Student: The target is a barstar (barnase inhibitor) domain-containing protein: MTELVVTLDLDGVKDKAGLMDRCAETLELPDWFGRNWDALADSLADPSVWPAEAADGLLVVVRNWQPYAKARPEEWEIAQEVFSAAVDRAPSLTVMLALGGSS

The starting nanobody is: QVQLQESGGGLVQAGGSLRLSCAASGRTFSNYGMGWYRQAPGKEREFVATINRINLPMYADSVKGRFTISRDNAKNTVYLQMNSLKPEDTAVYYCAAFEDYGSWPYYEKADEYDYWGQGTQVTVSS

This is the structural model for those sequences.
Amino acid sequence: MTELVVTLDLDGVKDKAGLMDRCAETLELPDWFGRNWDALADSLADPSVWPAEAADGLLVVVRNWQPYAKARPEEWEIAQEVFSAAVDRAPSLTVMLALGGSS
Amino acid sequence: QVQLQESGGGLVQAGGSLRLSCAASGRTFSNYGMGWYRQAPGKEREFVATINRINLPMYADSVKGRFTISRDNAKNTVYLQMNSLKPEDTAVYYCAAFEDYGSWPYYEKADEYDYWGQGTQVTVSS
Repeated sequence: MTELVVTLDLDGVKDKAGLMDRCAETLELPDWFGRNWDALADSLADPSVWPAEAADGLLVVVRNWQPYAKARPEEWEIAQEVFSAAVDRAPSLTVMLALGGSS
Repeated sequence: QVQLQESGGGLVQAGGSLRLSCAASGRTFSNYGMGWYRQAPGKEREFVATINRINLPMYADSVKGRFTISRDNAKNTVYLQMNSLKPEDTAVYYCAAFEDYGSWPYYEKADEYDYWGQGTQVTVSS
């Protein structure tokens, strides 16, 4: 079984609006995506809005999150709660946080 | 104060699977980040995987795709499911914990972990 792997790259993300833009780009979310935490949670948990290649599952690898997490710790906590709740709701979704570089 | 006890280690043939458990006792587990480290004879303790208090995992490159860390806050337990085991995975596996403040980006550094279990031996034969 081959899941689709997408990279949610948070390099240069400075706030909630930037995070929503990056999520919409990465997941190819439709123009009606509401750009708020509830909308993101619903989109992550709804396979019908994922890229077509994710029919067998979706793995989201979140990279370069550390500067955003440090600059906006409260927003980053909410984002993680959204990711975690979506994983609980959608059995075919996996989210992991990437550690910096090979070490 | 957290007390950690690993279990589930043993001998397995290459390609096999094991599931390690780490039971935490003494207080609420939900505020803790939990990690797994391993140490082979003559080598330094090596990061394997960690899962933060919000249930998002992080992995060493050497185990990505083969190992899965998870937690069950109701049982105060963290797990490491190890699939496609190789002889190179042979080590004593240690559970470790720290209070997780949510935005701390250095989860893979051992000196961030305040509590350690006694370890469980995993041996992968050829």

Tutor: All structures and binding effects here are computed rather than measured.

Student: Numbering straight along each chain, is M58F in the binder's CDR2 likely to make it stickier?

Tutor: No, likely far less sticky. M58 rests against the target's W65, L97 and L99, whereas the mutant has no reliable predicted pose. A rigid ring may not fit where flexible methionine does.

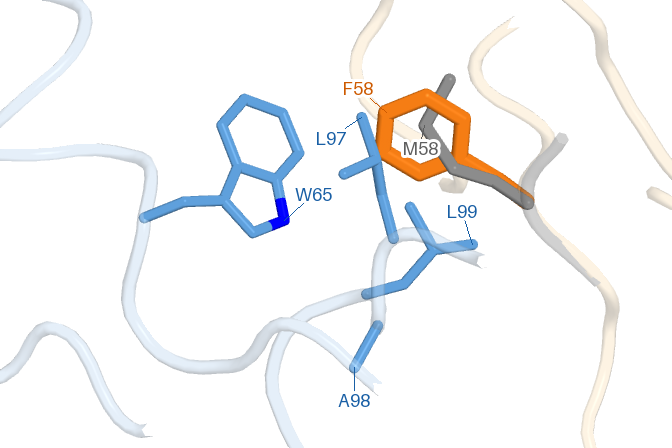
M58F laid onto the earlier pose, with the old side chain gray, the new one orange and target W65, L97, A98 and L99 blue. In every panel, a dashed line is a polar contact in that particular model; a bond that most other predictions lack is treated as absent in the text.

Student: What does S103Y in CDR3 do to the interaction?

Tutor: It is predicted to loosen it greatly. The serine lies against target A69 and P73, and with tyrosine the binder cannot be placed with confidence. There may be too little room for a ring.

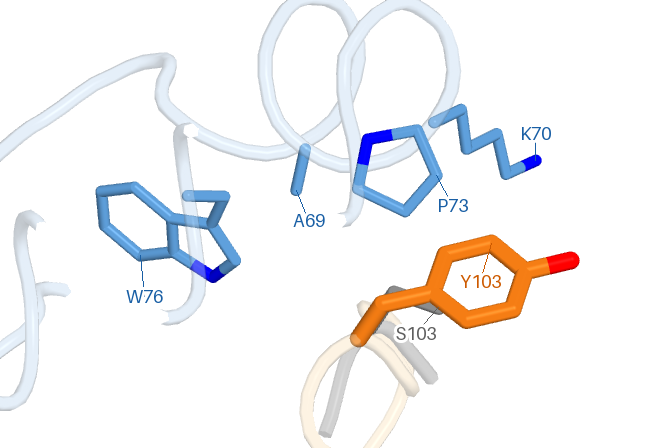
S103Y with target A69, K70, P73 and W76.

Student: Does E108I, also in CDR3, weaken binding?

Tutor: Yes, predicted binding falls sharply. E108 touches target L99, so a hydrophobic replacement might seem suitable, yet no convincing complex emerges. Isoleucine's branching or the lost charge could be responsible.

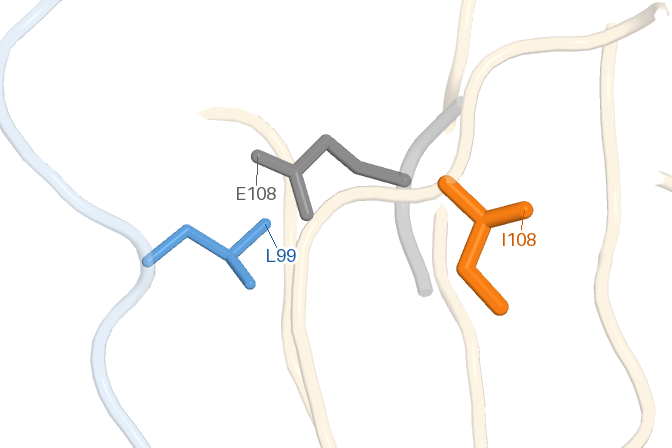
E108I laid onto the earlier pose, with target L99.

Student: How does M58Y affect binding strength?

Tutor: Modelled strength decreases steeply. Methionine's fit against target W65, L97 and L99 gives way to an uncertain pose. As with phenylalanine, the ring is probably the wrong shape for this hydrophobic patch.

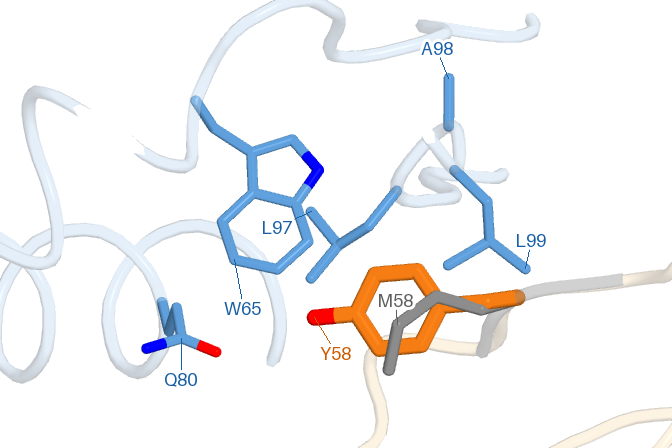
M58Y laid onto the earlier pose, with target W65, Q80, L97, A98 and L99.

Student: If I54Q in CDR2 were the only change, would binding remain the same?

Tutor: No, a large decrease is expected. I54 leans on Q80 and E81 in a target helix, and its backbone hydrogen-bonds to S84. The mutant has no dependable pose, which suggests that polar glutamine cannot replace that packing.

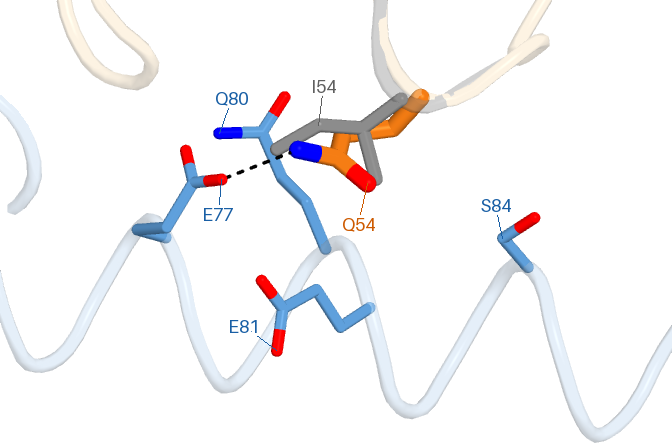
I54Q with target E77, Q80, E81 and S84.

Student: Give a verdict on E108W: tighter, looser or the same?

Tutor: Much looser, by prediction. Glutamate sits against target L99, but tryptophan leaves the docking unresolved. Both hydrophobic replacements fare badly, so this position may need polarity or flexibility.

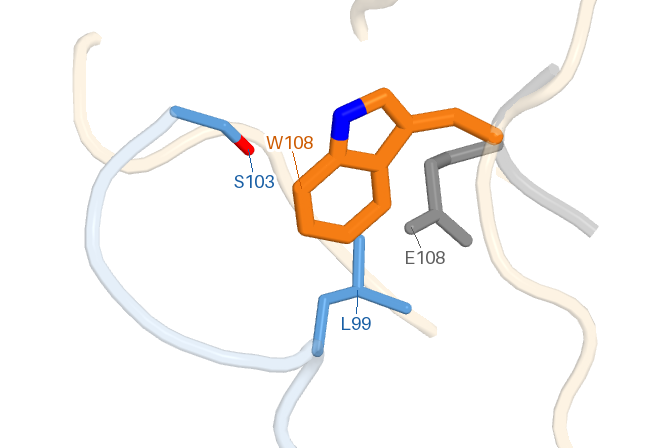
E108W laid onto the earlier pose, with the target's L99 and S103.

Student: Is W104S in CDR3 likely to make the binder stickier?

Tutor: Yes, likely stickier. The tryptophan has no consistent target contact, and serine only grazes target W65, so contacts explain little. Shedding bulk perhaps lets the loop settle. This mutant becomes the working design.

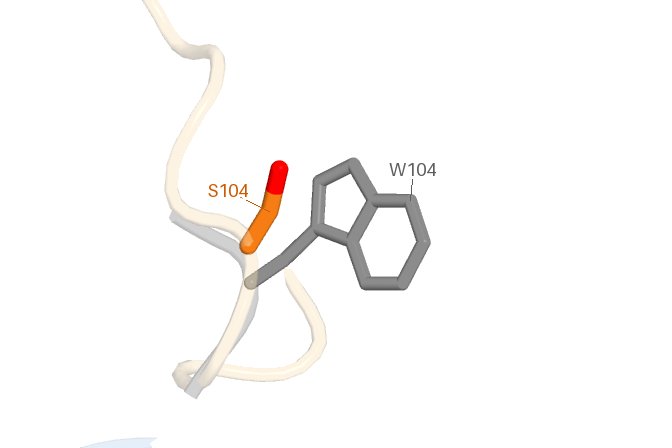
W104S, with no target residue near enough to be drawn.

Student: What does the neighbouring substitution P105L do to the working design's interaction?

Tutor: It loosens the modelled interaction severely. Proline meets Q66 on a target helix, while the leucine mutant finds no clear placement. Proline's ring may hold CDR3 in a useful shape.

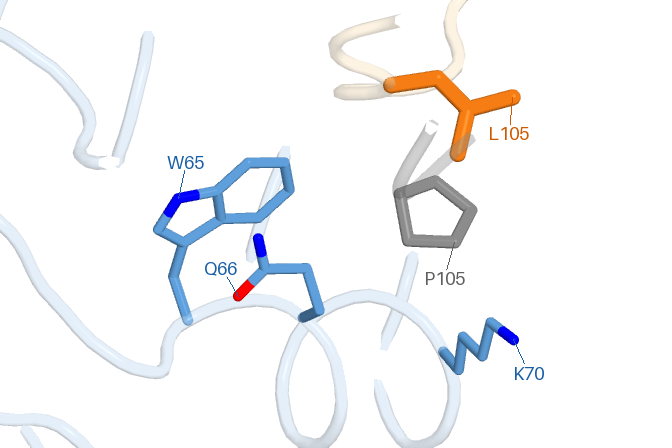
P105L laid onto the earlier pose, with target W65, Q66 and K70.

Student: Does R53V in CDR2 weaken binding?

Tutor: Yes, by a wide predicted margin. R53 forms a salt bridge with target E77, whereas valine makes no lasting target contact. The binder's I54 also loses touch with E77. A short, neutral side chain presumably cannot hold that part of the helix.

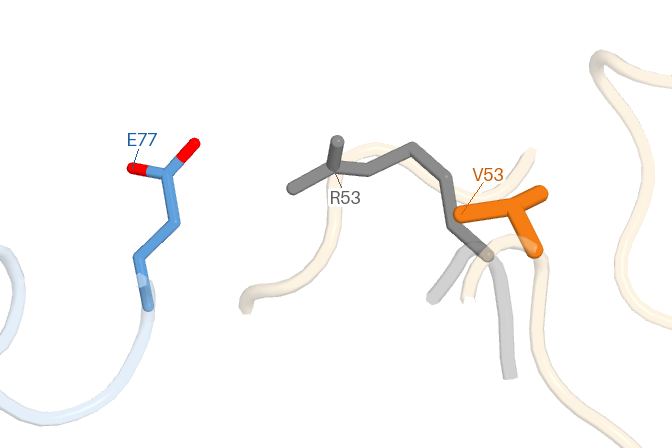
R53V with target E77.

Student: What is the impact of M58Y now that the binder carries S104?

Tutor: Computed binding strength again decreases greatly. Here methionine contacts target L97 and L99, and tyrosine still yields no trustworthy pose. The change in CDR3 apparently makes a ring no easier to accommodate.

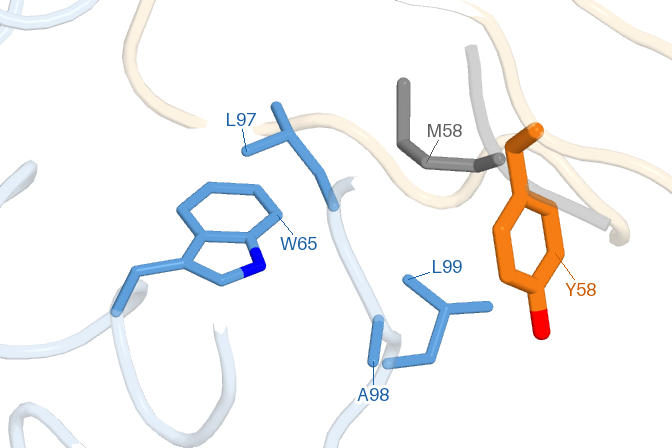
M58Y with target W65, L97, A98 and L99.

Student: If M58L were the only difference from the working design, would binding stay the same?

Tutor: No, it is expected to drop sharply. The fit against target L97 and L99 is again replaced by an uncertain pose. Leucine is hydrophobic and similar in size, so methionine's slender, unbranched shape seems to be what matters.

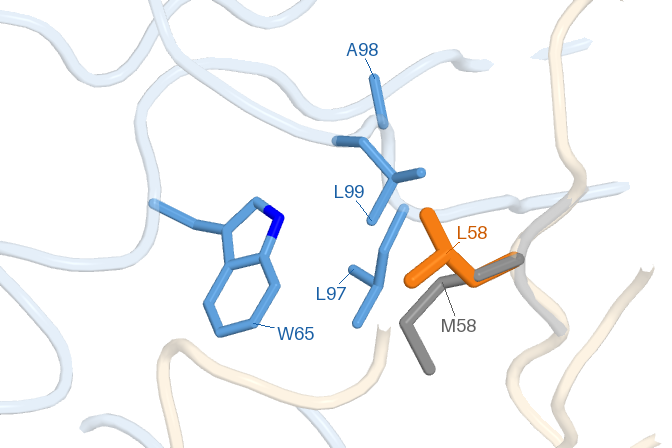
M58L with target W65, L97, A98 and L99.

Student: And G102L in CDR3: tighter, looser or the same?

Tutor: Tighter, as modelled. Glycine only brushes target W76 and Q80, while leucine lies against E77 and makes a backbone hydrogen bond to Q80. The binder's I54 shifts its packing from target E77 to S84, and its R53 loses the salt bridge to E77. The new contacts apparently outweigh the losses, and G102L joins W104S in the working design.

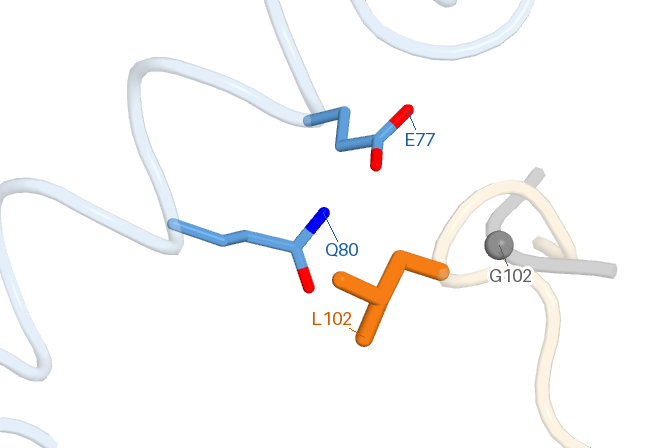
G102L with target E77 and Q80.

Student: Is P57I in CDR2 likely to make the binder stickier?

Tutor: No, likely much less sticky. Both residues touch target M96 and form a backbone-to-backbone hydrogen bond with L97, so the contacts don't explain the drop. Proline may preshape the backbone for pairing with that target strand.

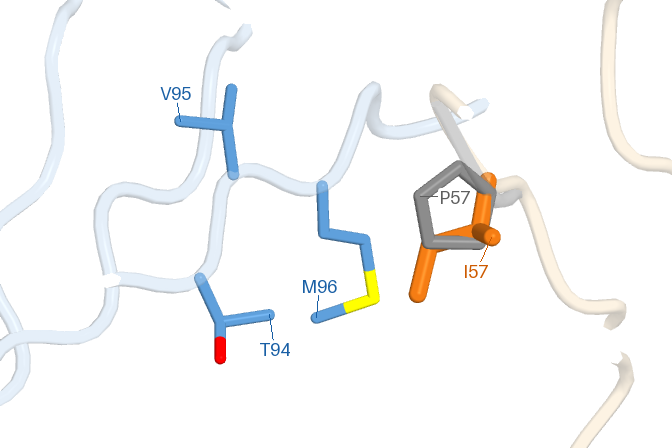
P57I with target T94, V95 and M96.

Student: Say what Y107P in CDR3 does to the interaction.

Tutor: It tightens the predicted interaction. Tyrosine and proline both rest on target W65, so no new partner accounts for the gain. Proline may stiffen the loop while still offering tryptophan a nonpolar surface. The working design takes on Y107P too.

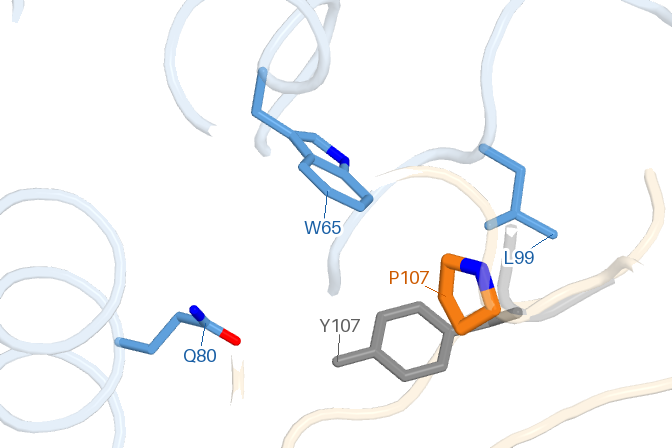
Y107P with target W65, Q80 and L99.

Student: Does L56F in CDR2 weaken binding?

Tutor: Yes, heavily, according to the prediction. L56 nestles between the target's helical Q80, F83 and S84 and its strand residues V95 and L97. Phenylalanine trades S84 for M96, binder M58 reaches target W65, and binder Y59 gains backbone hydrogen bonds with L97 and L99. But in CDR3, P105 leaves target Q66, Y106 loses its hydrogen bond to K70, and P107 leaves W65. The larger ring seems to shift the binder toward the strand at CDR3's expense.

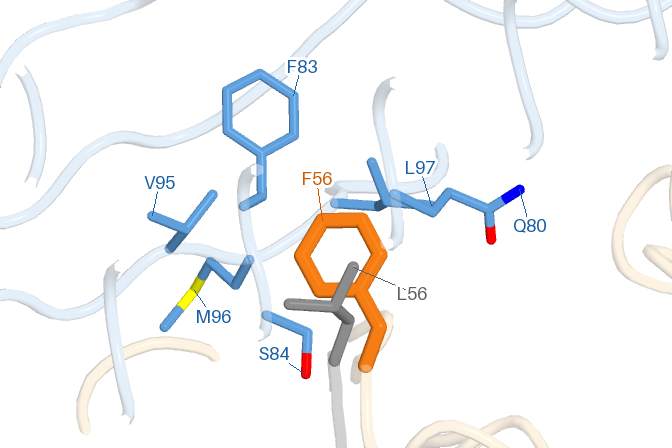
L56F with target Q80, F83, S84, V95, M96 and L97.

Student: What is the impact of P107D on binding strength?

Tutor: Predicted strength decreases. Proline sits on target W65, whereas aspartate has no stable partner. Binder P105 and Y106 also lose their respective holds on target Q66 and K70, although binder M58 picks up A98 and binder S103 picks up P73. A small charged group probably suits W65 less than a proline or tyrosine ring does.

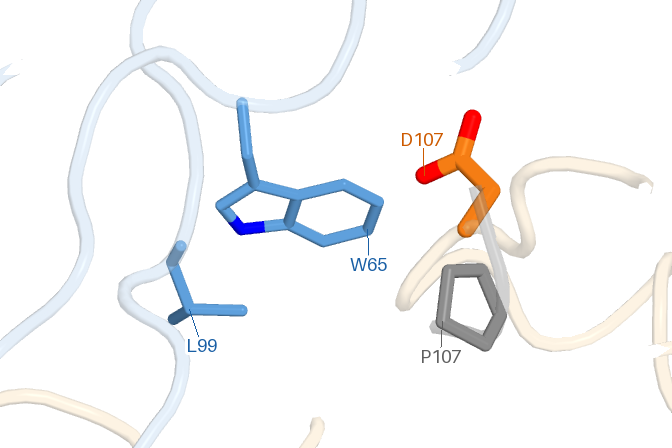
P107D with target W65 and L99.

Student: With I54S as the only change to the working design, would binding remain the same?

Tutor: No, computed binding falls a long way. Serine keeps the contact with target Q80 and the backbone hydrogen bond to S84, but loses isoleucine's packing against E81 and S84. Binder L56 also parts from S84, and binder L102 loses its bond to Q80, though M58 gains target W65. Together with I54Q, this suggests a need for hydrophobic bulk.

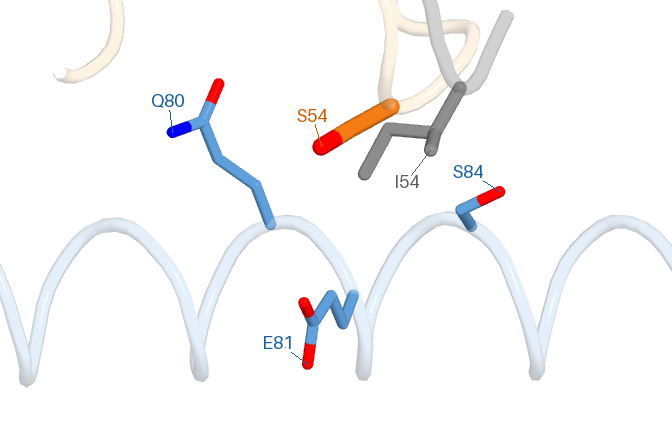
I54S with target Q80, E81 and S84.

Student: What is the verdict on L102Y: tighter, looser or the same?

Tutor: Far looser, in the prediction. Leucine presses on target E77 and bonds to Q80 through its backbone, while tyrosine merely skims E77. The binder regains R53's salt bridge and adds an M58 contact with target W65 and an S103 hydrogen bond to Q80. However, its I54 stops packing against target S84, and its P105 and Y106 lose their grip on K70. The ring may be too large to sit as leucine does.

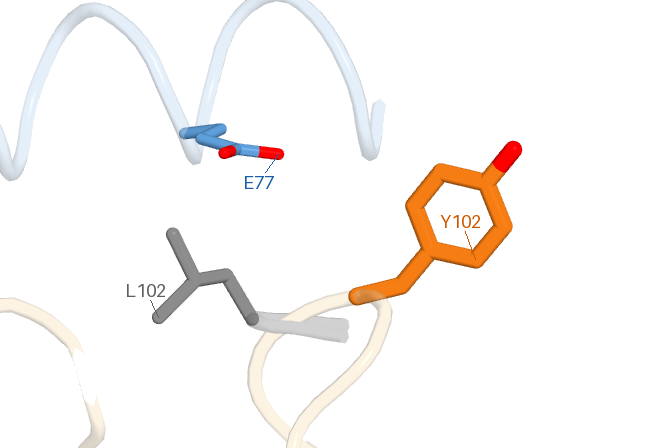
L102Y with target E77, the old binder laid onto the new pose.

Student: Which design ranks best overall?

Tutor: The one carrying W104S, G102L and Y107P, which has a confidently modelled interface and is predicted to bind far better than the start: QVQLQESGGGLVQAGGSLRLSCAASGRTFSNYGMGWYRQAPGKEREFVATINRINLPMYADSVKGRFTISRDNAKNTVYLQMNSLKPEDTAVYYCAAFEDYLSSPYPEKADEYDYWGQGTQVTVSS

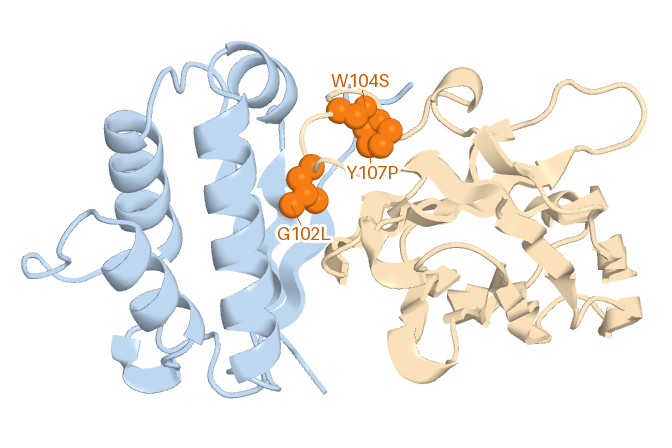
The final complex, with the target pale blue, the binder pale orange and the side chains that differ from the start as orange spheres.

Student: So what does this target want from a binder?

Tutor: The predictions favor a closely fitted CDR2 spanning the target's helix around Q80 and its strand at V95 to L97. On the binder, that means N52 hydrogen-bonding to the helix, aliphatic I54 and L56, proline at 57 and Y59 along the strand, and flexible methionine at 58. Framework F47 and CDR3's E108 join M58 around target L99.

In CDR3, they favor leucine at 102 against target E77, small serines at 103 and 104, and prolines at 105 and 107. Those prolines and Y106 engage target W65, Q66 and K70.

They disfavor aromatic rings at binder positions 56, 58 and 102 to 104, polar replacements at 54, aspartate at 107, hydrophobic replacements at 108, and giving up proline at 57 or 105. Valine at 53 is costly where arginine makes its salt bridge, and even leucine is a poor stand-in at 58. Side-chain shape that lets both loops engage at once appears to matter more than added hydrophobic bulk.